Researcher: The target is bacteriohemerythrin from Cohaesibacter: MTLIEWEEGRHLVGVDEMDSVHQEFTLIVNRLGETQDPSIFKSLFIQLLEHTQEHFALEDQLMEETGFRGFEDHREEHERVLKQMNYINEKVQAGNLDFGRAFVEDLPRWFDLHADTMDNALAVHLKAAPEADSFAV

The starting nanobody, numbered sequentially rather than by an antibody scheme, is: EVQLVESGGGLVQPGGSLTLSCAASGFTVSDYIMAWYRQAPGKKRELVAGVFRGGRIAYMDSVKGRFTISRDNAKNSVYLQMNSLRAEDTAVYYCAAGKGLTIIFDYWGQGTLVTVSS

The predicted pose of the binder on its target:
């Protein structure tokens, strides 16, 4: 089942690096929603966790380097999500897939809200900052 | 003001059954992820069962087939039906509610004690 239908008019924030990692996120989430094989699900969940760690590290770095005023709230949301993913991953790797599947099915709503609000605000900030021209153009 | 109030705990013999209730106020249970946790003496608090906003239900392996979580939106309540109870199910049971992604819950009830003993 495709969990996230990628729509450029809805999902693009206008910063190439952010848009690229968001698109990769949706691909991993959709594969997790489609697989019935527990071993493939476990492997994909690790990929999701690793991708999310890298994604949030990129955004945290951009916020810090450019002095984004929303940095603390955005970073706290990132930390909250990673803590939840780590906890769920421990259960998934131990063979309890129920919470893993439920978590993955809830991700699209979080992603849409997070991208539309926090990530969009960061993207607007980056496009306005002189030091960010190489990311936006 | 958000409140979660658990009830239905008590003393029960092994093999018996209990139904725990969690009445919520200050929010709509269908807008939140609702869960039951338990904490046995000297143990860490552990997740038992959850019901997600879309109605998907998940259980930890230790209770699958014995416990059933349900949500009644009209009564703004969540229930945990516990069957085939064993001594190791003895714990304080907590109702929890969370926004967004689920295992760091924002709101907790006071707990209700379940004792399984002959």
């Amino acid at each position: 089942m495709t969990l996230i239908e990628w729509e450029e008019g809805r999902h693009l924030v206008g910063v190439d690096e952010m848009d690229s990692v968001h698109q990769e996120f949706t691909l991993i989430v959709n594969r997790l929603g489609e697989t019935q094989d527990p071993s493939i699900f476990k492997s994909l969940f690790i990929q999701l966790l690793e991708h999310t760690q890298e994604h949030f590290a990129l955004e945290d770095q951009l916020m810090e380097e450019t002095g984004f005023r929303g940095f603390e709230d955005h970073r706290e949301e990132h930390e909250r999500v990673l803590k939840q993913m780590n906890y769920i991953n421990e259960k998934v790797q131990a063979g309890n897939l129920d919470f893993g599947r439920a978590f993955v099915e809830d991700l699209p709503r979080w992603f849409d809200l997070h991208a539309d609000t926090m990530d969009n605000a960061l993207a607007v900030h980056l496009k306005a900052a002189p030091e960010a021209d190489s990311f936006a153009v | 003001e958000v409140q979660l109030v658990e009830s239905g705990g008590g003393l029960v013999q092994p093999g018996g059954s209990l139904t725990l209730s969690c009445a919520a106020s200050g929010f709509t249970v269908s807008d939140y992820i609702m869960a039951w946790y338990r904490q046995a003496p000297g143990k860490k608090r552990e997740l038992v069962a959850g019901v997600f906003r879309g109605g998907r239900i998940a259980y930890m392996d230790s209770v699958k087939g014995r416990f059933t979580i349900s949500r009644d939106n009209a009564k703004n309540s969540v229930y945990l039906q516990m069957n085939s109870l064993r001594a190791e199910d003895t714990a304080v049971y907590y109702c929890a509610a969370g926004k967004g992604l689920t295992i760091i819950f924002d709101y907790w009830g006071q707990g209700t004690l379940v004792t399984v003993s002959s």

Modeller: All structures and binding effects here are computed, not measured, and may be mistaken.

Researcher: What does A58R do in the binder's CDR2?

Modeller: It scores below the starting design, which remains the reference. Neither version is placed reliably on the target, so contacts cannot explain why the long, charged arginine fares worse.

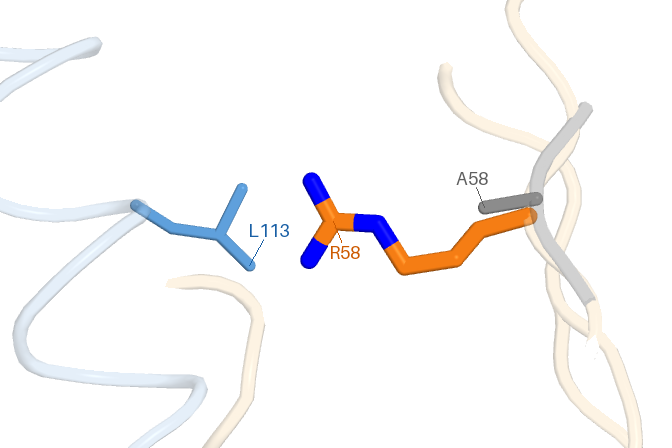
A58R near target L113, with the old binder laid onto the new pose, the old side chain gray, the new one orange and the target blue. Each close-up shows one of several predicted models, with close polar atoms joined by dashes; the text follows the consensus of the predictions, so the two can differ.

Researcher: And G50T, in the same loop?

Modeller: It also ranks worse and is dropped. Threonine adds a branched side chain where glycine has none, but the binding geometry is still too uncertain to suggest a cause.

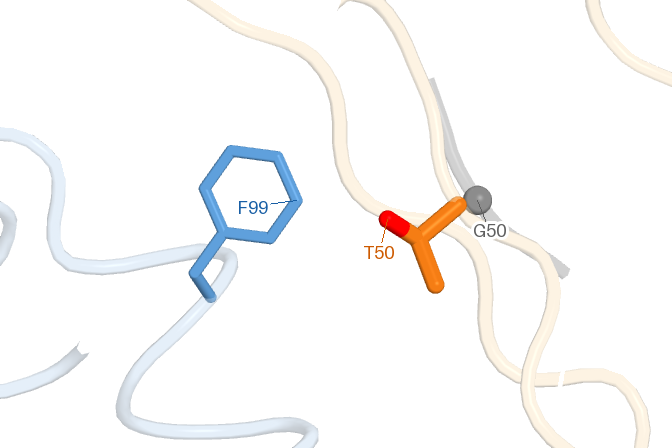
G50T with target F99.

Researcher: What about R53Q in CDR2?

Modeller: That is a large predicted gain, and the mutant becomes the reference. The binder now adopts a credible pose, with Q53 hydrogen bonding to target R109. The original arginine may have been repelled by R109, whereas a neutral amide can accept a hydrogen bond from it.

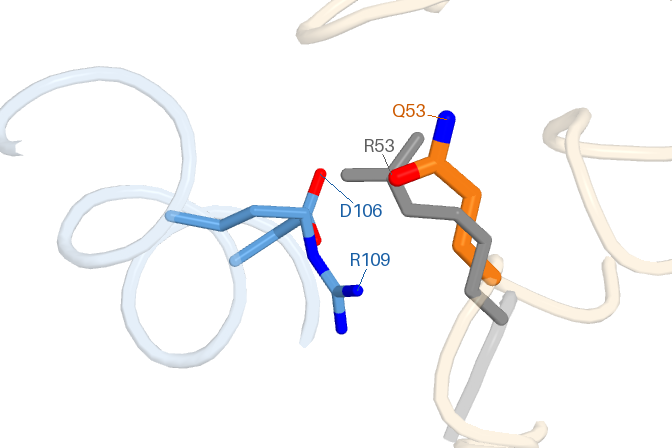
R53Q with target D106 and R109.

Researcher: With Q53 in place, how does R56S fare in CDR2?

Modeller: It scores far below the reference. Binder R56 forms salt bridges with target D98 and E105 and lies against A102 and E105. Serine has neither the charge nor the reach for that, which probably explains why the pose becomes uncertain. R56 stays.

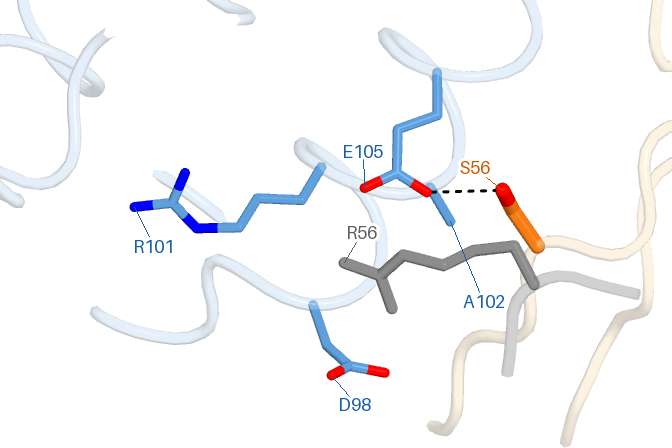
R56S with target D98, R101, A102 and E105.

Researcher: What happens with L101R in CDR3?

Modeller: Predicted affinity is much lower. Binder L101 nestles against target F103, D106, L107 and W110 and makes a backbone hydrogen bond to R80. With arginine, no dependable pose emerges. This largely hydrophobic patch, flanked by target arginines, is likely a poor home for a positive charge.

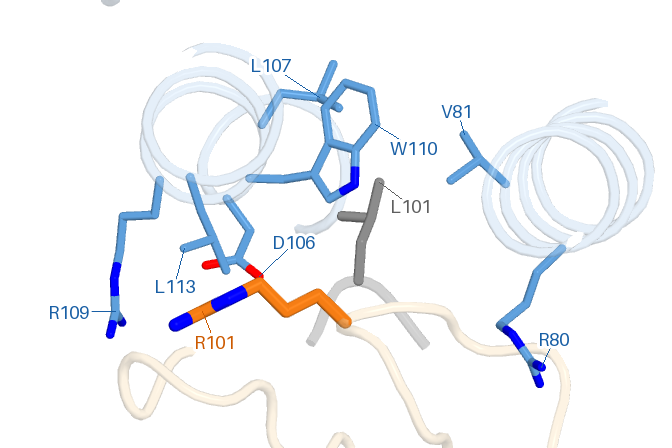
L101R with target R80, V81, D106, L107, R109, W110 and L113.

Researcher: How about A58S, back in CDR2?

Modeller: It is predicted to be strongly deleterious. The alanine rests against target D98 and F99, and with serine the binder has no clear placement. Since arginine also loses here, albeit in the starting design, the position seems to suit a small, nonpolar side chain.

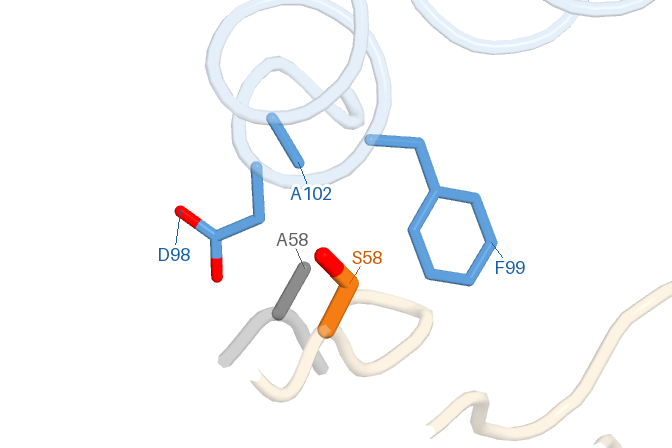
A58S with target D98, F99 and A102.

Researcher: And T102H in CDR3?

Modeller: It ranks far worse. Histidine retains threonine's hydrogen bond to target R80 and adds packing against it. However, neighbouring binder L101 loses its backbone hydrogen bond to R80 and trades contact with target D106 for V81. The larger ring may shift the loop, though the contacts only partly explain so large a loss.

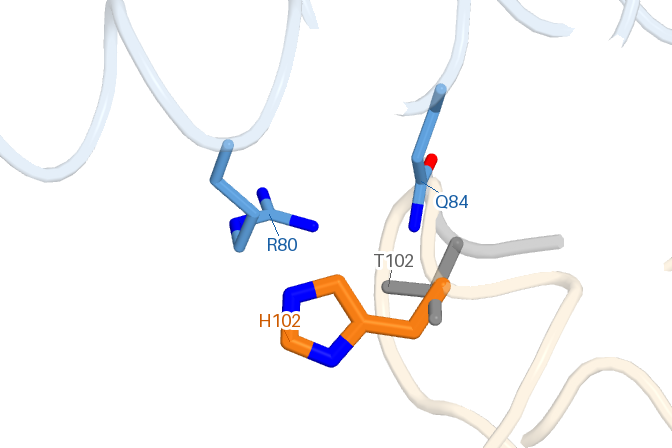
T102H with target R80 and Q84.

Researcher: What does Y59K do in CDR2?

Modeller: It brings a large predicted loss. The position's backbone hydrogen bond moves from target D98 to N96. Binder R56 loses its salt bridge to D98, and binder M60 comes away from target N96 and F99. New backbone hydrogen bonds link binder Q53 and G54 to target D106, and binder G100 to target R80, but apparently do not compensate.

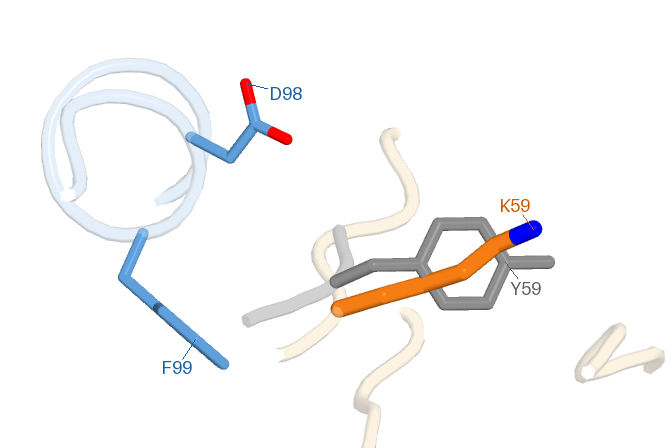
Y59K with target D98 and F99.

Researcher: How does G54A compare, also in CDR2?

Modeller: It scores above the reference and is carried forward with Q53. Glycine only grazes target R109, while alanine packs against E105 and makes a backbone hydrogen bond to D106, as binder Q53 now does too. The methyl group may fill a small gap and steady the loop. There are trade-offs: binder R56 gives up its bridge to target D98 and lies against the like-charged R101, and binder M60 and D61 lose contacts with target N96.

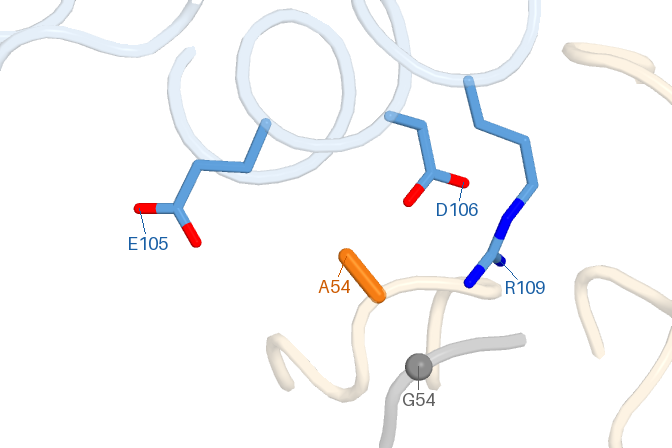
G54A with target E105, D106 and R109.

Researcher: On that background, what about K99W in CDR3?

Modeller: It is predicted to be neutral, so K99 stays. Lysine hardly reaches target R80. The mutant gains a backbone hydrogen bond there, and binder T102 meets target Q84, but the tryptophan ring finds no steady packing, which may be why its bulk adds nothing.

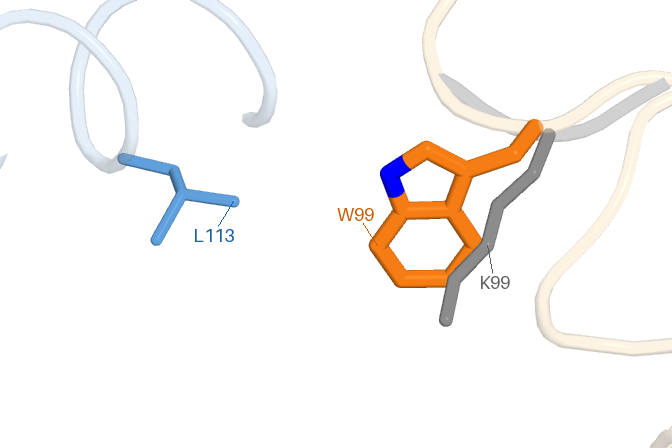
K99W with target L113.

Researcher: And I104D, further along CDR3?

Modeller: Predicted affinity is lower. Isoleucine lies across target K83, Q84 and Y87, with a backbone hydrogen bond to Q84. Aspartate keeps only K83, adding a salt bridge. Binder T102 also loses its hydrogen bond to target R80 while binder L101 gains one, and binder M60 leaves target F99. One charge pair seems a poor exchange for broad packing.

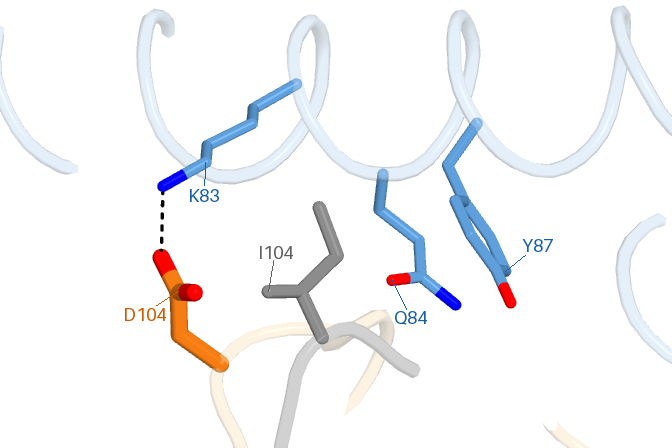
I104D with target K83, Q84 and Y87.

Researcher: What does Q53L do in CDR2?

Modeller: It ranks better and becomes the reference. Leucine keeps the backbone hydrogen bond to target D106 and also packs against that residue. Binder L101 gains a backbone hydrogen bond to target R80 as binder G100 loses one, and contacts from binder M60 to target F99 and binder L101 to target L107 disappear. The added packing may account for the gain, which suggests that glutamine helped more by removing arginine than by hydrogen bonding.

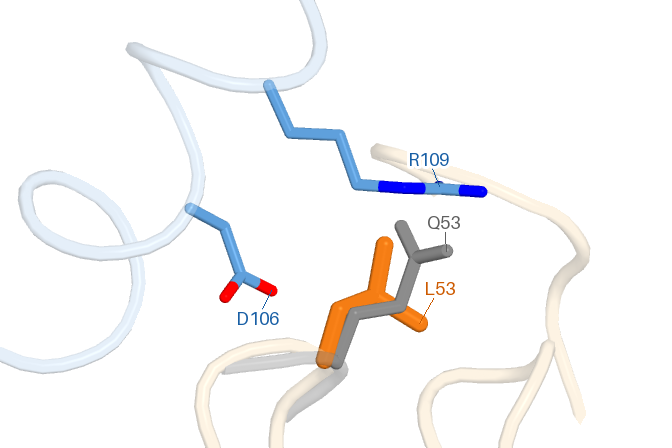
Q53L with target D106 and R109.

Researcher: How does I57K fare in the same loop?

Modeller: It scores about level with the reference and is not kept. Isoleucine merely brushes target D98, and lysine makes no lasting contact, although binder M60 regains target F99. This side chain appears to contribute little to the interface.

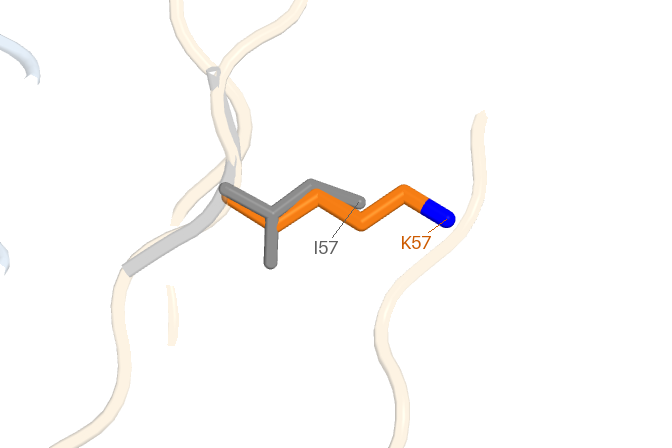
I57K, with no target residue close enough to be drawn.

Researcher: What about L53V?

Modeller: Predicted affinity is essentially unchanged, so leucine stays. Valine preserves the backbone hydrogen bond to target D106 but leans on R109 instead. Binder M60 and L101 recover their contacts with target F99 and L107, respectively. Either aliphatic residue seems to serve.

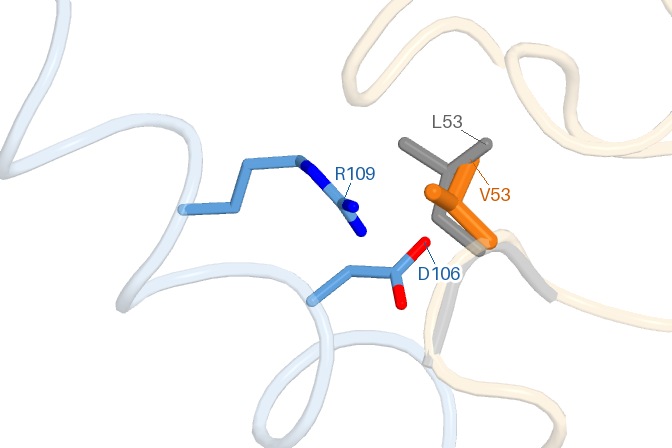
L53V with target D106 and R109.

Researcher: And Y59F in CDR2?

Modeller: It ranks about the same, and tyrosine is retained. Both residues make backbone hydrogen bonds to target N96 and D98, so the hydroxyl looks dispensable. Given the large loss with lysine, the aromatic ring may help hold this stretch of the binder in shape.

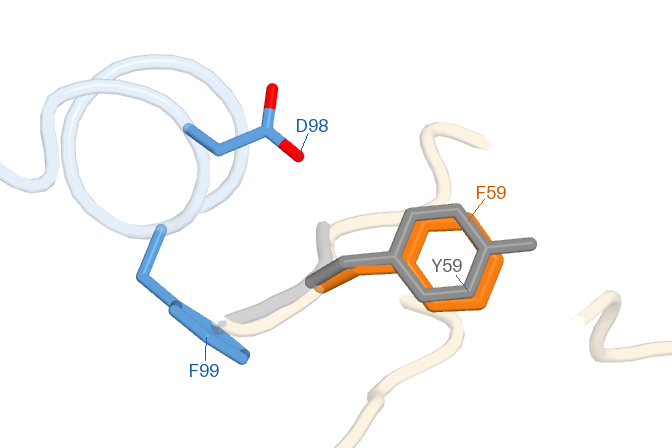
Y59F with target D98 and F99.

Researcher: Which design comes out best overall?

Modeller: The one carrying the changes R53L and G54A, which ranks far better than the start and has a confidently predicted interface: EVQLVESGGGLVQPGGSLTLSCAASGFTVSDYIMAWYRQAPGKKRELVAGVFLAGRIAYMDSVKGRFTISRDNAKNSVYLQMNSLRAEDTAVYYCAAGKGLTIIFDYWGQGTLVTVSS

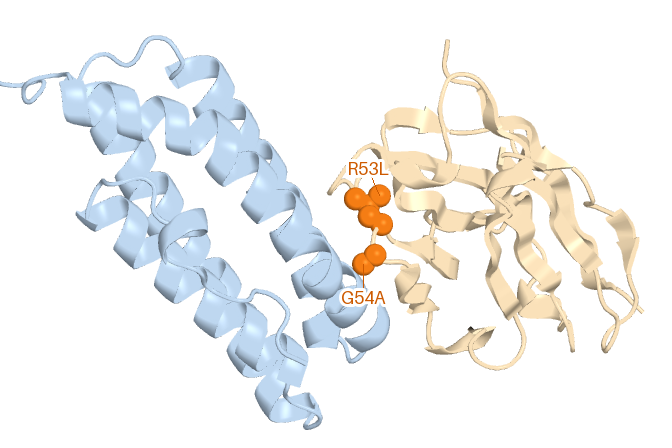
The final complex, with the target pale blue, the binder pale orange and the changed side chains, L53 and A54, as orange spheres.

Researcher: What does this target want from a binder?

Modeller: The predictions favor nonpolar packing across its helices. Binder F52 covers target F99, A102, F103 and D106, and framework L47 also meets F99. In CDR3, L101 sits against target F103, D106 and W110, while I103 and I104 cover the area around target Q84 and Y87.

Polar contacts complete the site. Binder R56 and K64 form salt bridges with target E105 and D98, and binder Y37 and T102 hydrogen bond to target Y87 and R80, respectively. The roles of binder Y37, L47, F52, K64 and I103 rest on the modelled structure alone.

In CDR2, the predictions prefer leucine or valine at 53, alanine at 54 and 58, arginine at 56 and an aromatic ring at 59. Binder positions 57 and 99 tolerate the changes tried. The results argue against arginine at 53, 58 or 101, serine at 56 or 58, lysine at 59, histidine at 102 and aspartate at 104. Positive charge appears useful facing target D98 and E105, but unwelcome beside target R109 or in the patch around W110.